# Rebuilding a Minibinder Interface, Residue by Residue

The target is a nuclear transport factor 2 family protein from Thalassotalea.

Target sequence: MTEKVLLNIDINGHDLTSNGALKELILGHFQHHKKQLHEFMSRVCQLYDLRALVATDSLAISEVKMEQDKGEITVDYTWSTHYGCDGYSREKTMHERWPFKIKENNIIFEMHMPELHVHHEL

Starting binder, which serves as the first baseline: NPEGEPVDFKGMSDKEMRKYARPGVIAELKANGISPDEKLVEKKLKTLMNRMKLNIANGAMKTRRAFRRLLRSVVRSASQ

This is the structural model for those sequences.
Amino acid sequence: MTEKVLLNIDINGHDLTSNGALKELILGHFQHHKKQLHEFMSRVCQLYDLRALVATDSLAISEVKMEQDKGEITVDYTWSTHYGCDGYSREKTMHERWPFKIKENNIIFEMHMPELHVHHEL
Amino acid sequence: NPEGEPVDFKGMSDKEMRKYARPGVIAELKANGISPDEKLVEKKLKTLMNRMKLNIANGAMKTRRAFRRLLRSVVRSASQ
């Protein structure tokens, strides 16, 4: 069974006549759904390190590719870890491609949550 | 090759785009057995023009064939 995050972006009432307009619309919508995105991004980063702390405000869209009824964004974001009481930390940058579909006036992101085996011994 | 012929969609004003698209909406509704009353035509045309602007700006519609694919998709979608 796969959990998923579903984000729907209504394009009605938006001026979509420039190359950057779609990118701005998507990013603006993401700013309104930070909690859902944080959960997804955290789950993805925890595949690499269970202690990963996602910087959700670091999310940036570097590219939007579009066909007629679907597309893909390229995103960049960072996560960090803290180790022990000495305050040591690391930072990593993620580069991902998030696909979307377009149906009528909606841009739809369906993002599948990765499975975490939280019972795995550390 | 009439459907593969390039169309200068980027050069169209809103009026030109509407004039280009509206007959297609009516014809496609009729082809799907739907009466093209004015309210429905205007609703579908509004959606279509929004999608045209989006696709033109992102390089996804440059030919008559691409326009007709979008037209069919918009007309066949469930109305909201």

Nothing here was measured in a binding experiment; the structures and all the effects described are computed predictions.

## Helix 2 and the helix 3 edge

The first candidate carried p.Lys53Arg, p.Met61Arg and p.Gln80Gly. In the baseline, Lys53 on the binder's helix 2 lay against the target's Thr17. Met61 and Gln80, both in loops, only grazed the target's Gln68 and Glu104. The predicted outcome for binding was a large decline, so the baseline stayed. The model could no longer place the binder reliably, which leaves no new contacts to read. Lysine and arginine share a positive charge, so a change of charge at position 53 cannot be the explanation.

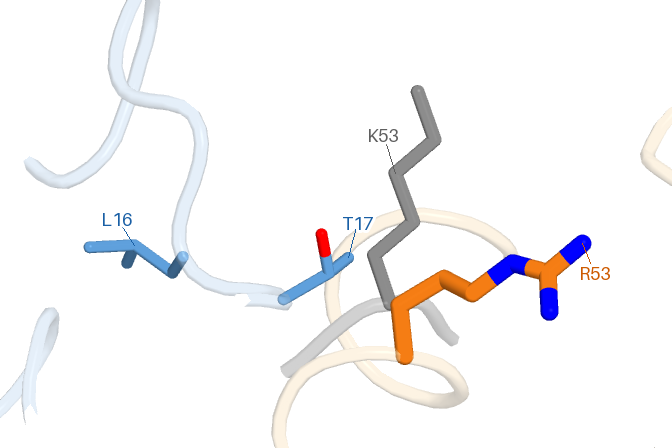
Binder replacement p.Lys53Arg beside target residues Leu16 and Thr17, with the old side chain gray, the new one orange and the target's residues blue. Dashes in these pictures mark polar contacts in a single prediction; the text follows the consensus of the predictions, so the two can differ.

Another candidate combined p.Arg51Lys, p.Ala66Leu and p.Val74Ala. Arg51, on helix 2, packed against the target's Ile102, and its side chain hydrogen-bonded to the backbone of Gln68 and Glu104. Ala66, on helix 3, used its own backbone to bond with Gln68, while Val74 made slight contact with Glu104. Together the replacements likely made a much looser binder than the baseline, which was kept. The binding pose became uncertain, and the three effects cannot be separated.

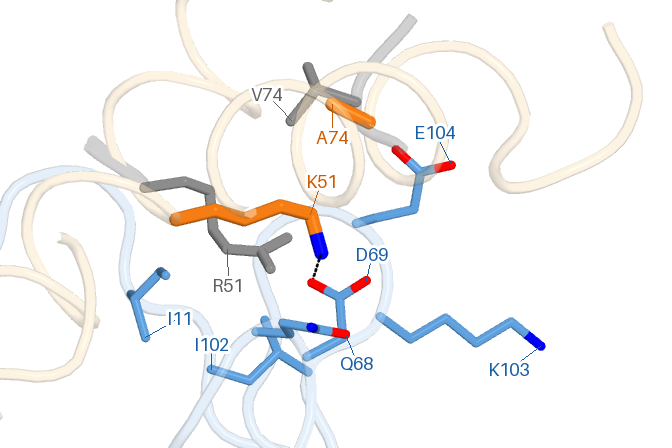
Binder replacements p.Arg51Lys and p.Val74Ala near target residues Ile11, Gln68, Asp69, Ile102, Lys103 and Glu104.

The trio p.Lys44Ala, p.Ala57Met and p.Val74Ile was tried on the same baseline. Ala57 sat on helix 2 against the target's Thr17 and Ser18; Lys44 and Val74 touched Glu104 only lightly. The binder bearing these replacements was predicted to stick to the target far worse than the baseline, and none was carried forward. No reliable placement emerged. Methionine is much larger than alanine, so crowding at position 57 may have contributed.

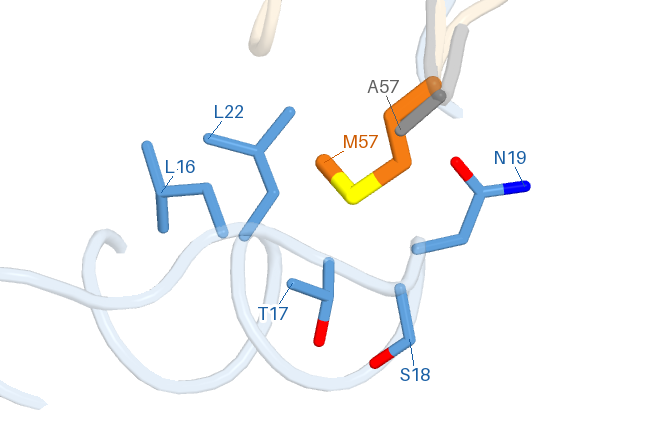
Binder replacement p.Ala57Met near target residues Leu16, Thr17, Ser18, Asn19 and Leu22.

A further candidate held p.Lys44Met, p.Arg51Val and p.Arg69Ile. Lys44 grazed the target's Glu104, Arg51 had the contacts described above, and Arg69 on helix 3 packed against Gln68. In the model, this yielded a binder that gripped the target far less firmly than the baseline, so the baseline held. The pose was lost here too. Two arginines and a lysine had become uncharged, but the contacts do not show which change mattered.

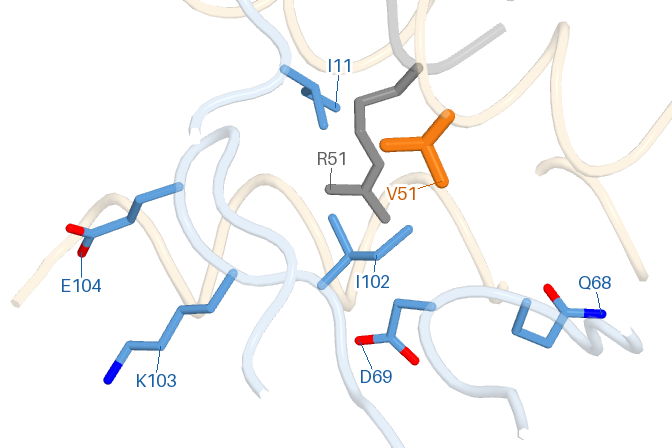
Binder replacement p.Arg51Val near target residues Ile11, Gln68, Asp69, Ile102, Lys103 and Glu104.

One replacement, p.Arg51Glu, was then made alone. It exchanged the positive side chain that reached the backbone of the target's Gln68 and Glu104 for a negative one. The computed outcome for binding was a large decline, and Arg51 remained. The binder had no dependable position in the model. A likely reason is charge: glutamate would sit near the target's own acidic Glu104.

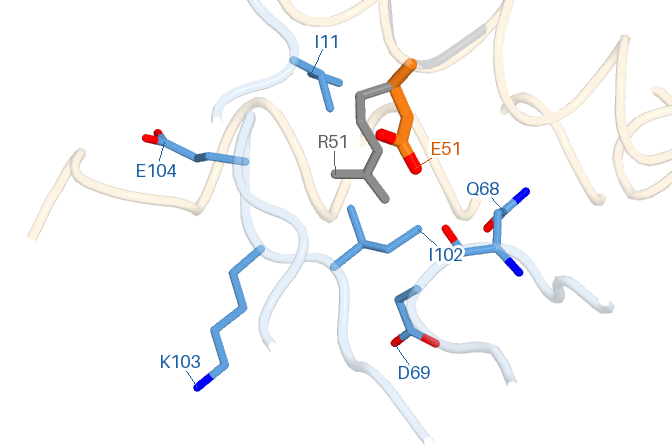
Binder replacement p.Arg51Glu, drawn on the baseline's pose, near target residues Ile11, Gln68, Asp69, Ile102, Lys103 and Glu104.

## The greasy patch under helix 2

The single replacement p.Leu54Ile fell in the middle of helix 2, where Leu54 nestled among the target's Leu16, Leu22 and Met66. It likely made the binder neither tighter nor looser than the baseline, and Leu54 was retained. Ile54 kept its packing on Leu16 and Met66 and traded Leu22 for Ile11, while the binder's Lys53 also came to rest on Leu16. The two side chains are alike in size and greasiness, which probably explains the tie.

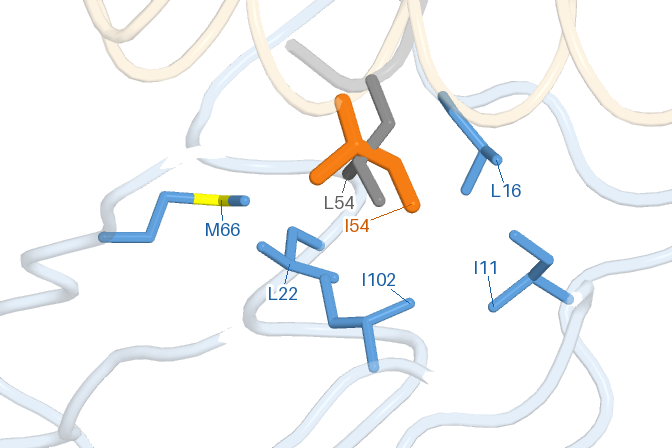
Binder replacement p.Leu54Ile near target residues Ile11, Leu16, Leu22, Met66 and Ile102.

Next came p.Asn55Tyr, p.Asn58Leu and p.Ser77Arg. On helix 2, Asn55 packed against the target's Met66 and Gln68, and Asn58 against Met66. Ser77, in the loop near the chain's end, brushed Glu104. The candidate was predicted to stick to the target far worse than the baseline, which went unchanged. With no trustworthy pose, blame cannot be assigned among the three, although tyrosine is far bulkier than the asparagine it replaced.

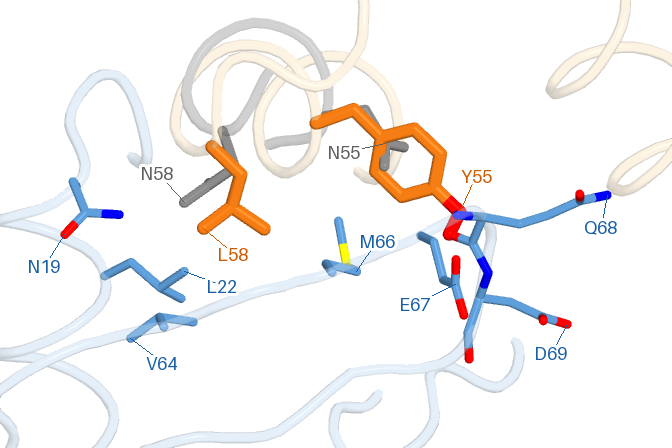
Binder replacements p.Asn58Leu and p.Asn55Tyr near target residues Asn19, Leu22, Val64, Met66, Glu67, Gln68 and Asp69.

Position 58 was then altered alone, with p.Asn58Gln; the old asparagine packed only on the target's Met66. The replacement yielded a binder that, by prediction, gripped the target more firmly than the baseline, and Gln58 became part of the new baseline. It still packed on Met66, added Leu22, and its side chain hydrogen-bonded to the backbone of Asn19. Glutamine's longer side chain probably gave it this extra reach.

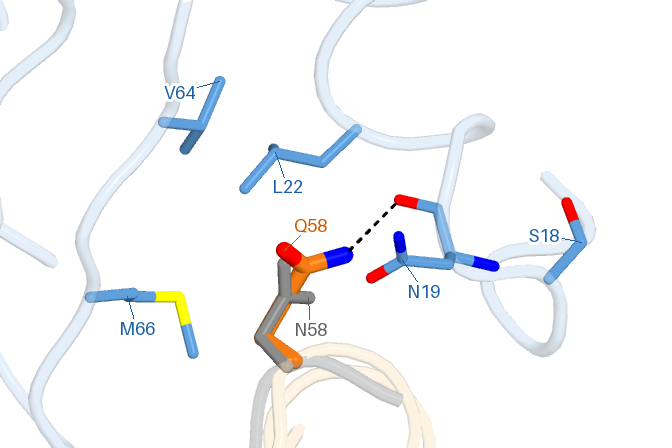
Binder replacement p.Asn58Gln near target residues Ser18, Asn19, Leu22, Val64 and Met66.

On that baseline, p.Asn50Leu, p.Leu54Trp and p.Gln58Thr were combined. Asn50, on helix 2, hydrogen-bonded to the target's Asn12 and Asn105; Leu54 and Gln58 had the contacts already given. The modelled outcome for binding was a large decline, leaving the baseline as it was. No firm placement was found. Leucine cannot replace the hydrogen bonds of Asn50's side chain, and tryptophan is much larger than leucine; either change could have hurt.

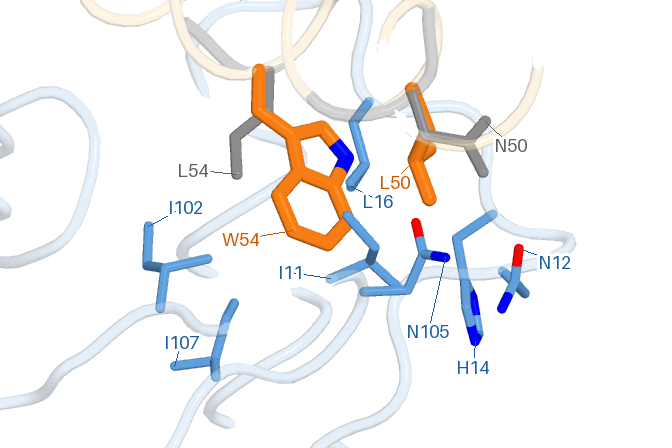
Binder replacements p.Leu54Trp and p.Asn50Leu, drawn on the baseline's pose, near target residues Ile11, Asn12, His14, Leu16, Ile102, Asn105 and Ile107.

The next set was p.Gln58Ala, p.Met61Leu and p.Phe67His. Gln58 joined the target's Asn19, Leu22 and Met66, whereas Met61 in the loop and Phe67 on helix 3 barely met Gln68. These replacements likely made a looser binder than the baseline, so Gln58 stayed. Ala58 reached only Met66, and neither Leu61 nor His67 held a steady contact. Alanine's short side chain plausibly accounts for part of the loss, though contacts shifted elsewhere too.

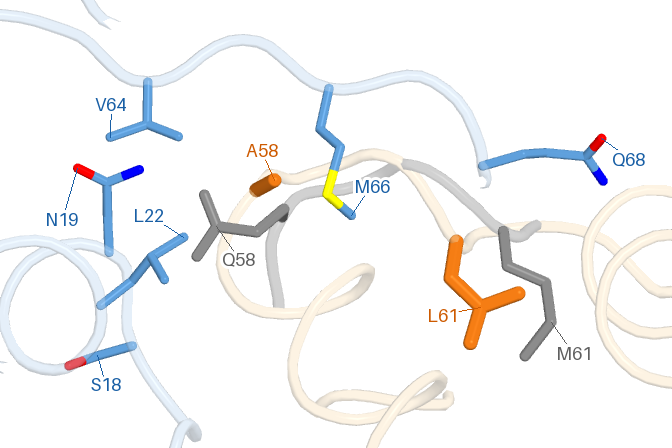
Binder replacements p.Gln58Ala and p.Met61Leu near target residues Ser18, Asn19, Leu22, Val64, Met66 and Gln68.

## The Gln68 edge and the chain's end

A candidate with p.Arg51Tyr, p.Leu70Ala and p.Ala78Arg followed. Arg51 still joined the target's Gln68, Glu104 and Ile102, Leu70 on helix 3 bonded to Gln68 through its backbone, and Ala78 in the end loop skimmed Glu104. This binder was predicted to stick to the target far worse than the baseline, which was kept. The pose dissolved, and the contacts point to no single cause.

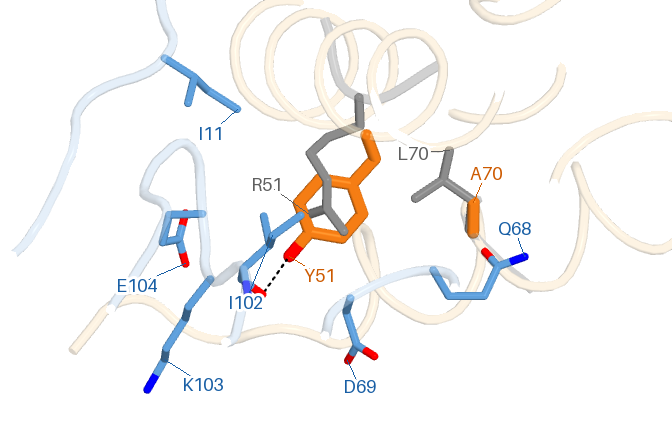
Binder replacements p.Arg51Tyr and p.Leu70Ala near target residues Ile11, Gln68, Asp69, Ile102, Lys103 and Glu104.

Then p.Lys44Asp, p.Ala66Phe and p.Ser79His were joined. Lys44 and Ser79 lay at the fringe by the target's Glu104, and Ala66 held its backbone bond to Gln68. The result was a binder expected to grip the target far less firmly than the baseline, and nothing was adopted. The model gave no settled pose. Aspartate near acidic Glu104 is an unfavorable pairing, and phenylalanine is much bulkier than alanine; either may have contributed.

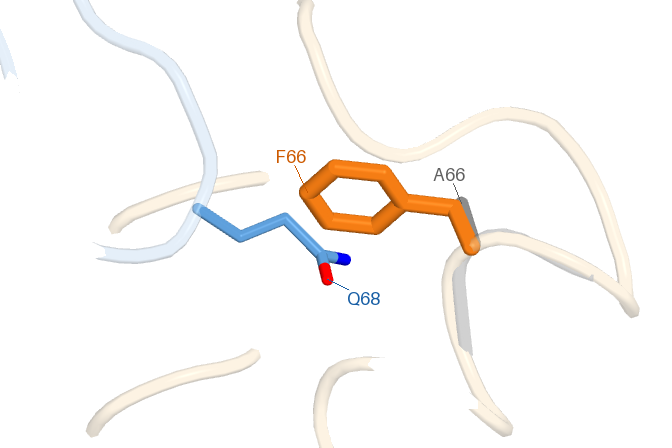
Binder replacement p.Ala66Phe, drawn on the baseline's pose, near target residue Gln68.

The following candidate carried p.Thr47Phe, p.Lys53Arg and p.Ala78Phe. Thr47, on helix 2, hydrogen-bonded to the target's Asn105 and packed on it and Glu104; Lys53 packed on Thr17, and Ala78 skimmed Glu104. The computed outcome for binding was a large decline, and the baseline stood. The binder's position was again unclear. Phenylalanine's side chain cannot form a hydrogen bond as threonine's can, a possible factor within this mixed set.

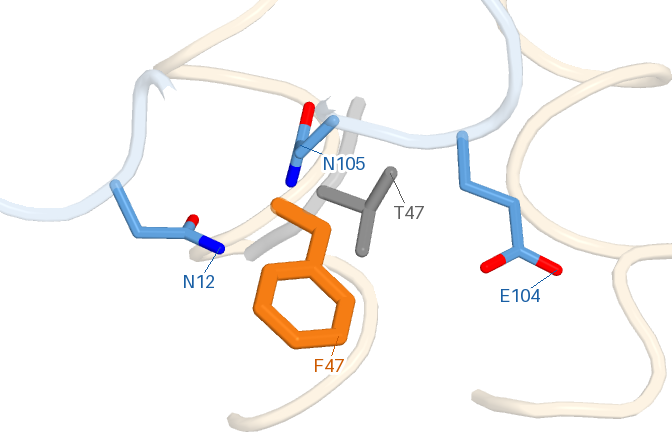
Binder replacement p.Thr47Phe near target residues Asn12, Glu104 and Asn105.

## From helix 2 into the loop

The trio p.Lys19Glu, p.Arg51Leu and p.Ala60Lys touched three regions. Lys19, on helix 1, had no steady contact; Arg51 had its familiar bonds and its packing on the target's Ile102; Ala60, in the loop after helix 2, lay on Glu67. Together they likely made a tighter binder than the baseline, and all three were carried forward. Leu51 gave up the hydrogen bonds but kept Ile102, a greasy match. Lys60 stayed on Glu67, where its opposite charge may help. Glu19 touched nothing, and the shares of the three cannot be separated.

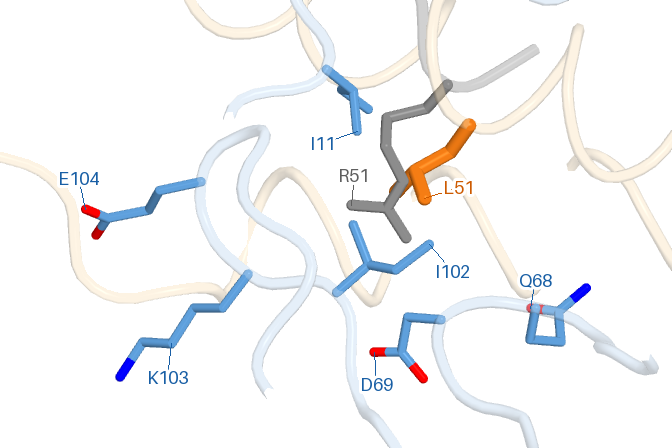
Binder replacement p.Arg51Leu near target residues Ile11, Gln68, Asp69, Ile102, Lys103 and Glu104.

On this baseline came p.Lys46Glu, p.Lys53Ala and p.Asn55Phe, all on helix 2. Lys46 packed on the target's Asn12 and Lys53 on Leu16 and Thr17, while the side chain of Asn55 hydrogen-bonded to the backbone of Gln68. The candidate was predicted to stick to the target far worse than the baseline, so all three old residues remained. The pose was lost. Phenylalanine could not make Asn55's hydrogen bond, and alanine offers less surface than lysine, but neither effect was isolated.

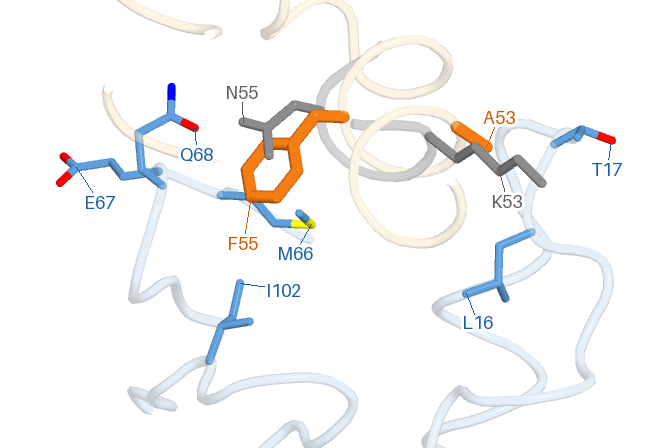
Binder replacements p.Asn55Phe and p.Lys53Ala near target residues Leu16, Thr17, Met66, Glu67, Gln68 and Ile102.

Another set held p.Lys46Tyr, p.Lys60Arg and p.Ala66Leu. Before it, Lys46 rested on the target's Asn12, Lys60 on Glu67, and Ala66 bonded to Gln68 through its backbone. The model gave a binder that gripped the target far less firmly than the baseline, which was retained. Tyr46 gained a hydrogen bond to Asn12 and packing on Asn105, and the side chain of Arg60 bonded to the backbone of Met66. Leu66, however, lost its hold on Gln68, as did the binder's Arg69. That lost edge may have outweighed the gains.

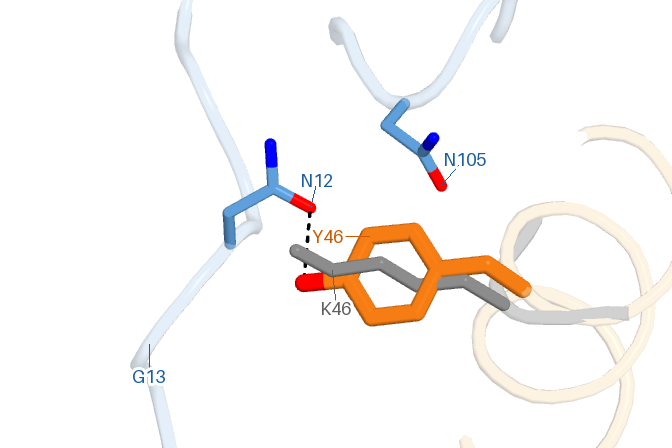
Binder replacement p.Lys46Tyr near target residues Asn12, Gly13 and Asn105.

## The Met66 face and Asp69

Three replacements, p.Gln58Tyr, p.Ala66Pro and p.Ser73Arg, were made together. By now Gln58 packed on the target's Met66 and hydrogen-bonded to its backbone. Ala66 kept its backbone bond to Gln68, and Ser73 on helix 3 hydrogen-bonded to Asp69. The predicted outcome for binding was an improvement, and all three entered the baseline. Tyr58 spread over Leu22, Val64 and Met66, Pro66 preserved the backbone bond, and Arg73 formed a salt bridge with Asp69, despite sitting near the like-charged Lys70. A broad aromatic ring on a greasy patch and a pairing of opposite charges both make sense, but their shares are unknown.

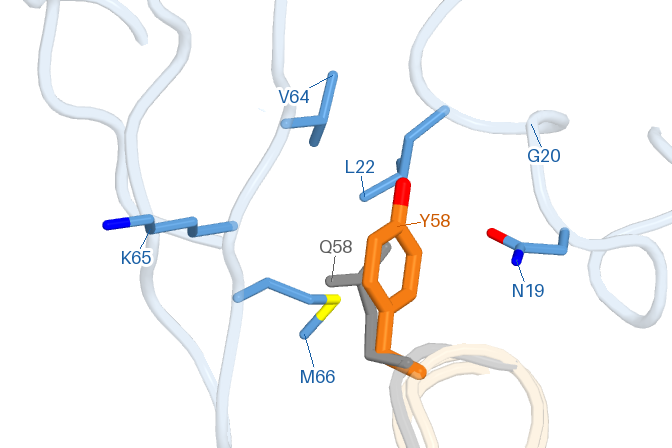
Binder replacement p.Gln58Tyr near target residues Asn19, Gly20, Leu22, Val64, Lys65 and Met66.

The single replacement p.Leu54Tyr returned to the helix 2 leucine packed among the target's Leu16, Leu22 and Met66. It likely made the binder much looser than the baseline, and Leu54 stayed. The model settled on no clear pose, so there are no new contacts to compare. Tyrosine is larger than leucine and carries a polar hydroxyl, so it probably suits this greasy spot poorly, whereas the similar-sized isoleucine had been tolerated.

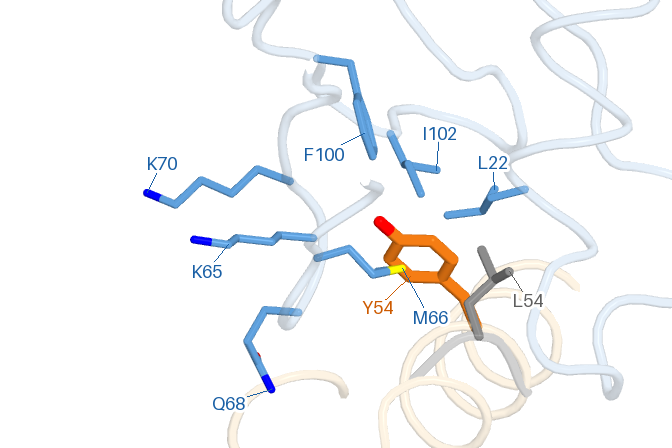
Binder replacement p.Leu54Tyr, drawn on the baseline's pose, near target residues Leu22, Lys65, Met66, Gln68, Lys70, Phe100 and Ile102.

The best design overall was therefore the one that gained Tyr58, Pro66 and Arg73 on top of Glu19, Leu51 and Lys60. It was predicted to bind far better than the starting binder, with a confidently modelled interface.

Final binder: NPEGEPVDFKGMSDKEMREYARPGVIAELKANGISPDEKLVEKKLKTLMNLMKLNIAYGKMKTRRPFRRLLRRVVRSASQ

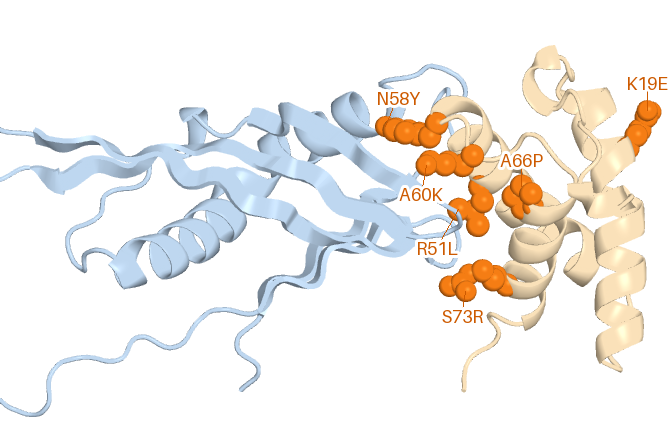
The whole final complex, with the target pale blue, the binder pale orange and the side chains that differ from the start shown as orange spheres.

## What this target wants from a binder

The predictions favor a helix 2 that presents a greasy center with polar residues around it. Position 54 is the clearest case: it wants a mid-sized, apolar side chain. Leucine and isoleucine ranked alike, while tyrosine, tried alone, was predicted to be very costly. Position 58 rewards reach across the target's Leu22 and Met66. Glutamine helped by itself, and tyrosine was part of a later gain, while alanine, leucine and threonine appeared only in weaker sets.

At position 51, glutamate is best avoided, since it brought a large predicted loss on its own. Leucine against Ile102 belonged to a favorable set, so arginine's hydrogen bonds were not indispensable. Lysine, valine and tyrosine there appeared only in much weaker combinations.

Around this center, the final model keeps Asn50 bonded to the target's Asn12 and Asn105, Thr47 to Asn105, Asn55 to the backbone of Gln68, and Lys53 packed on Leu16 and Thr17. Sets that altered these residues fared badly, but none of the changes was tested alone, so keeping them is a cautious choice rather than a proven need.

On the helix 3 side, the predictions favor preserving the backbone bond from position 66 to Gln68. Proline kept it within an improved set; leucine and phenylalanine appeared only in much weaker ones. Positive side chains facing the target's acidic residues also look promising: Lys60 by Glu67 and Arg73 by Asp69 both arrived in improved sets, though neither was isolated.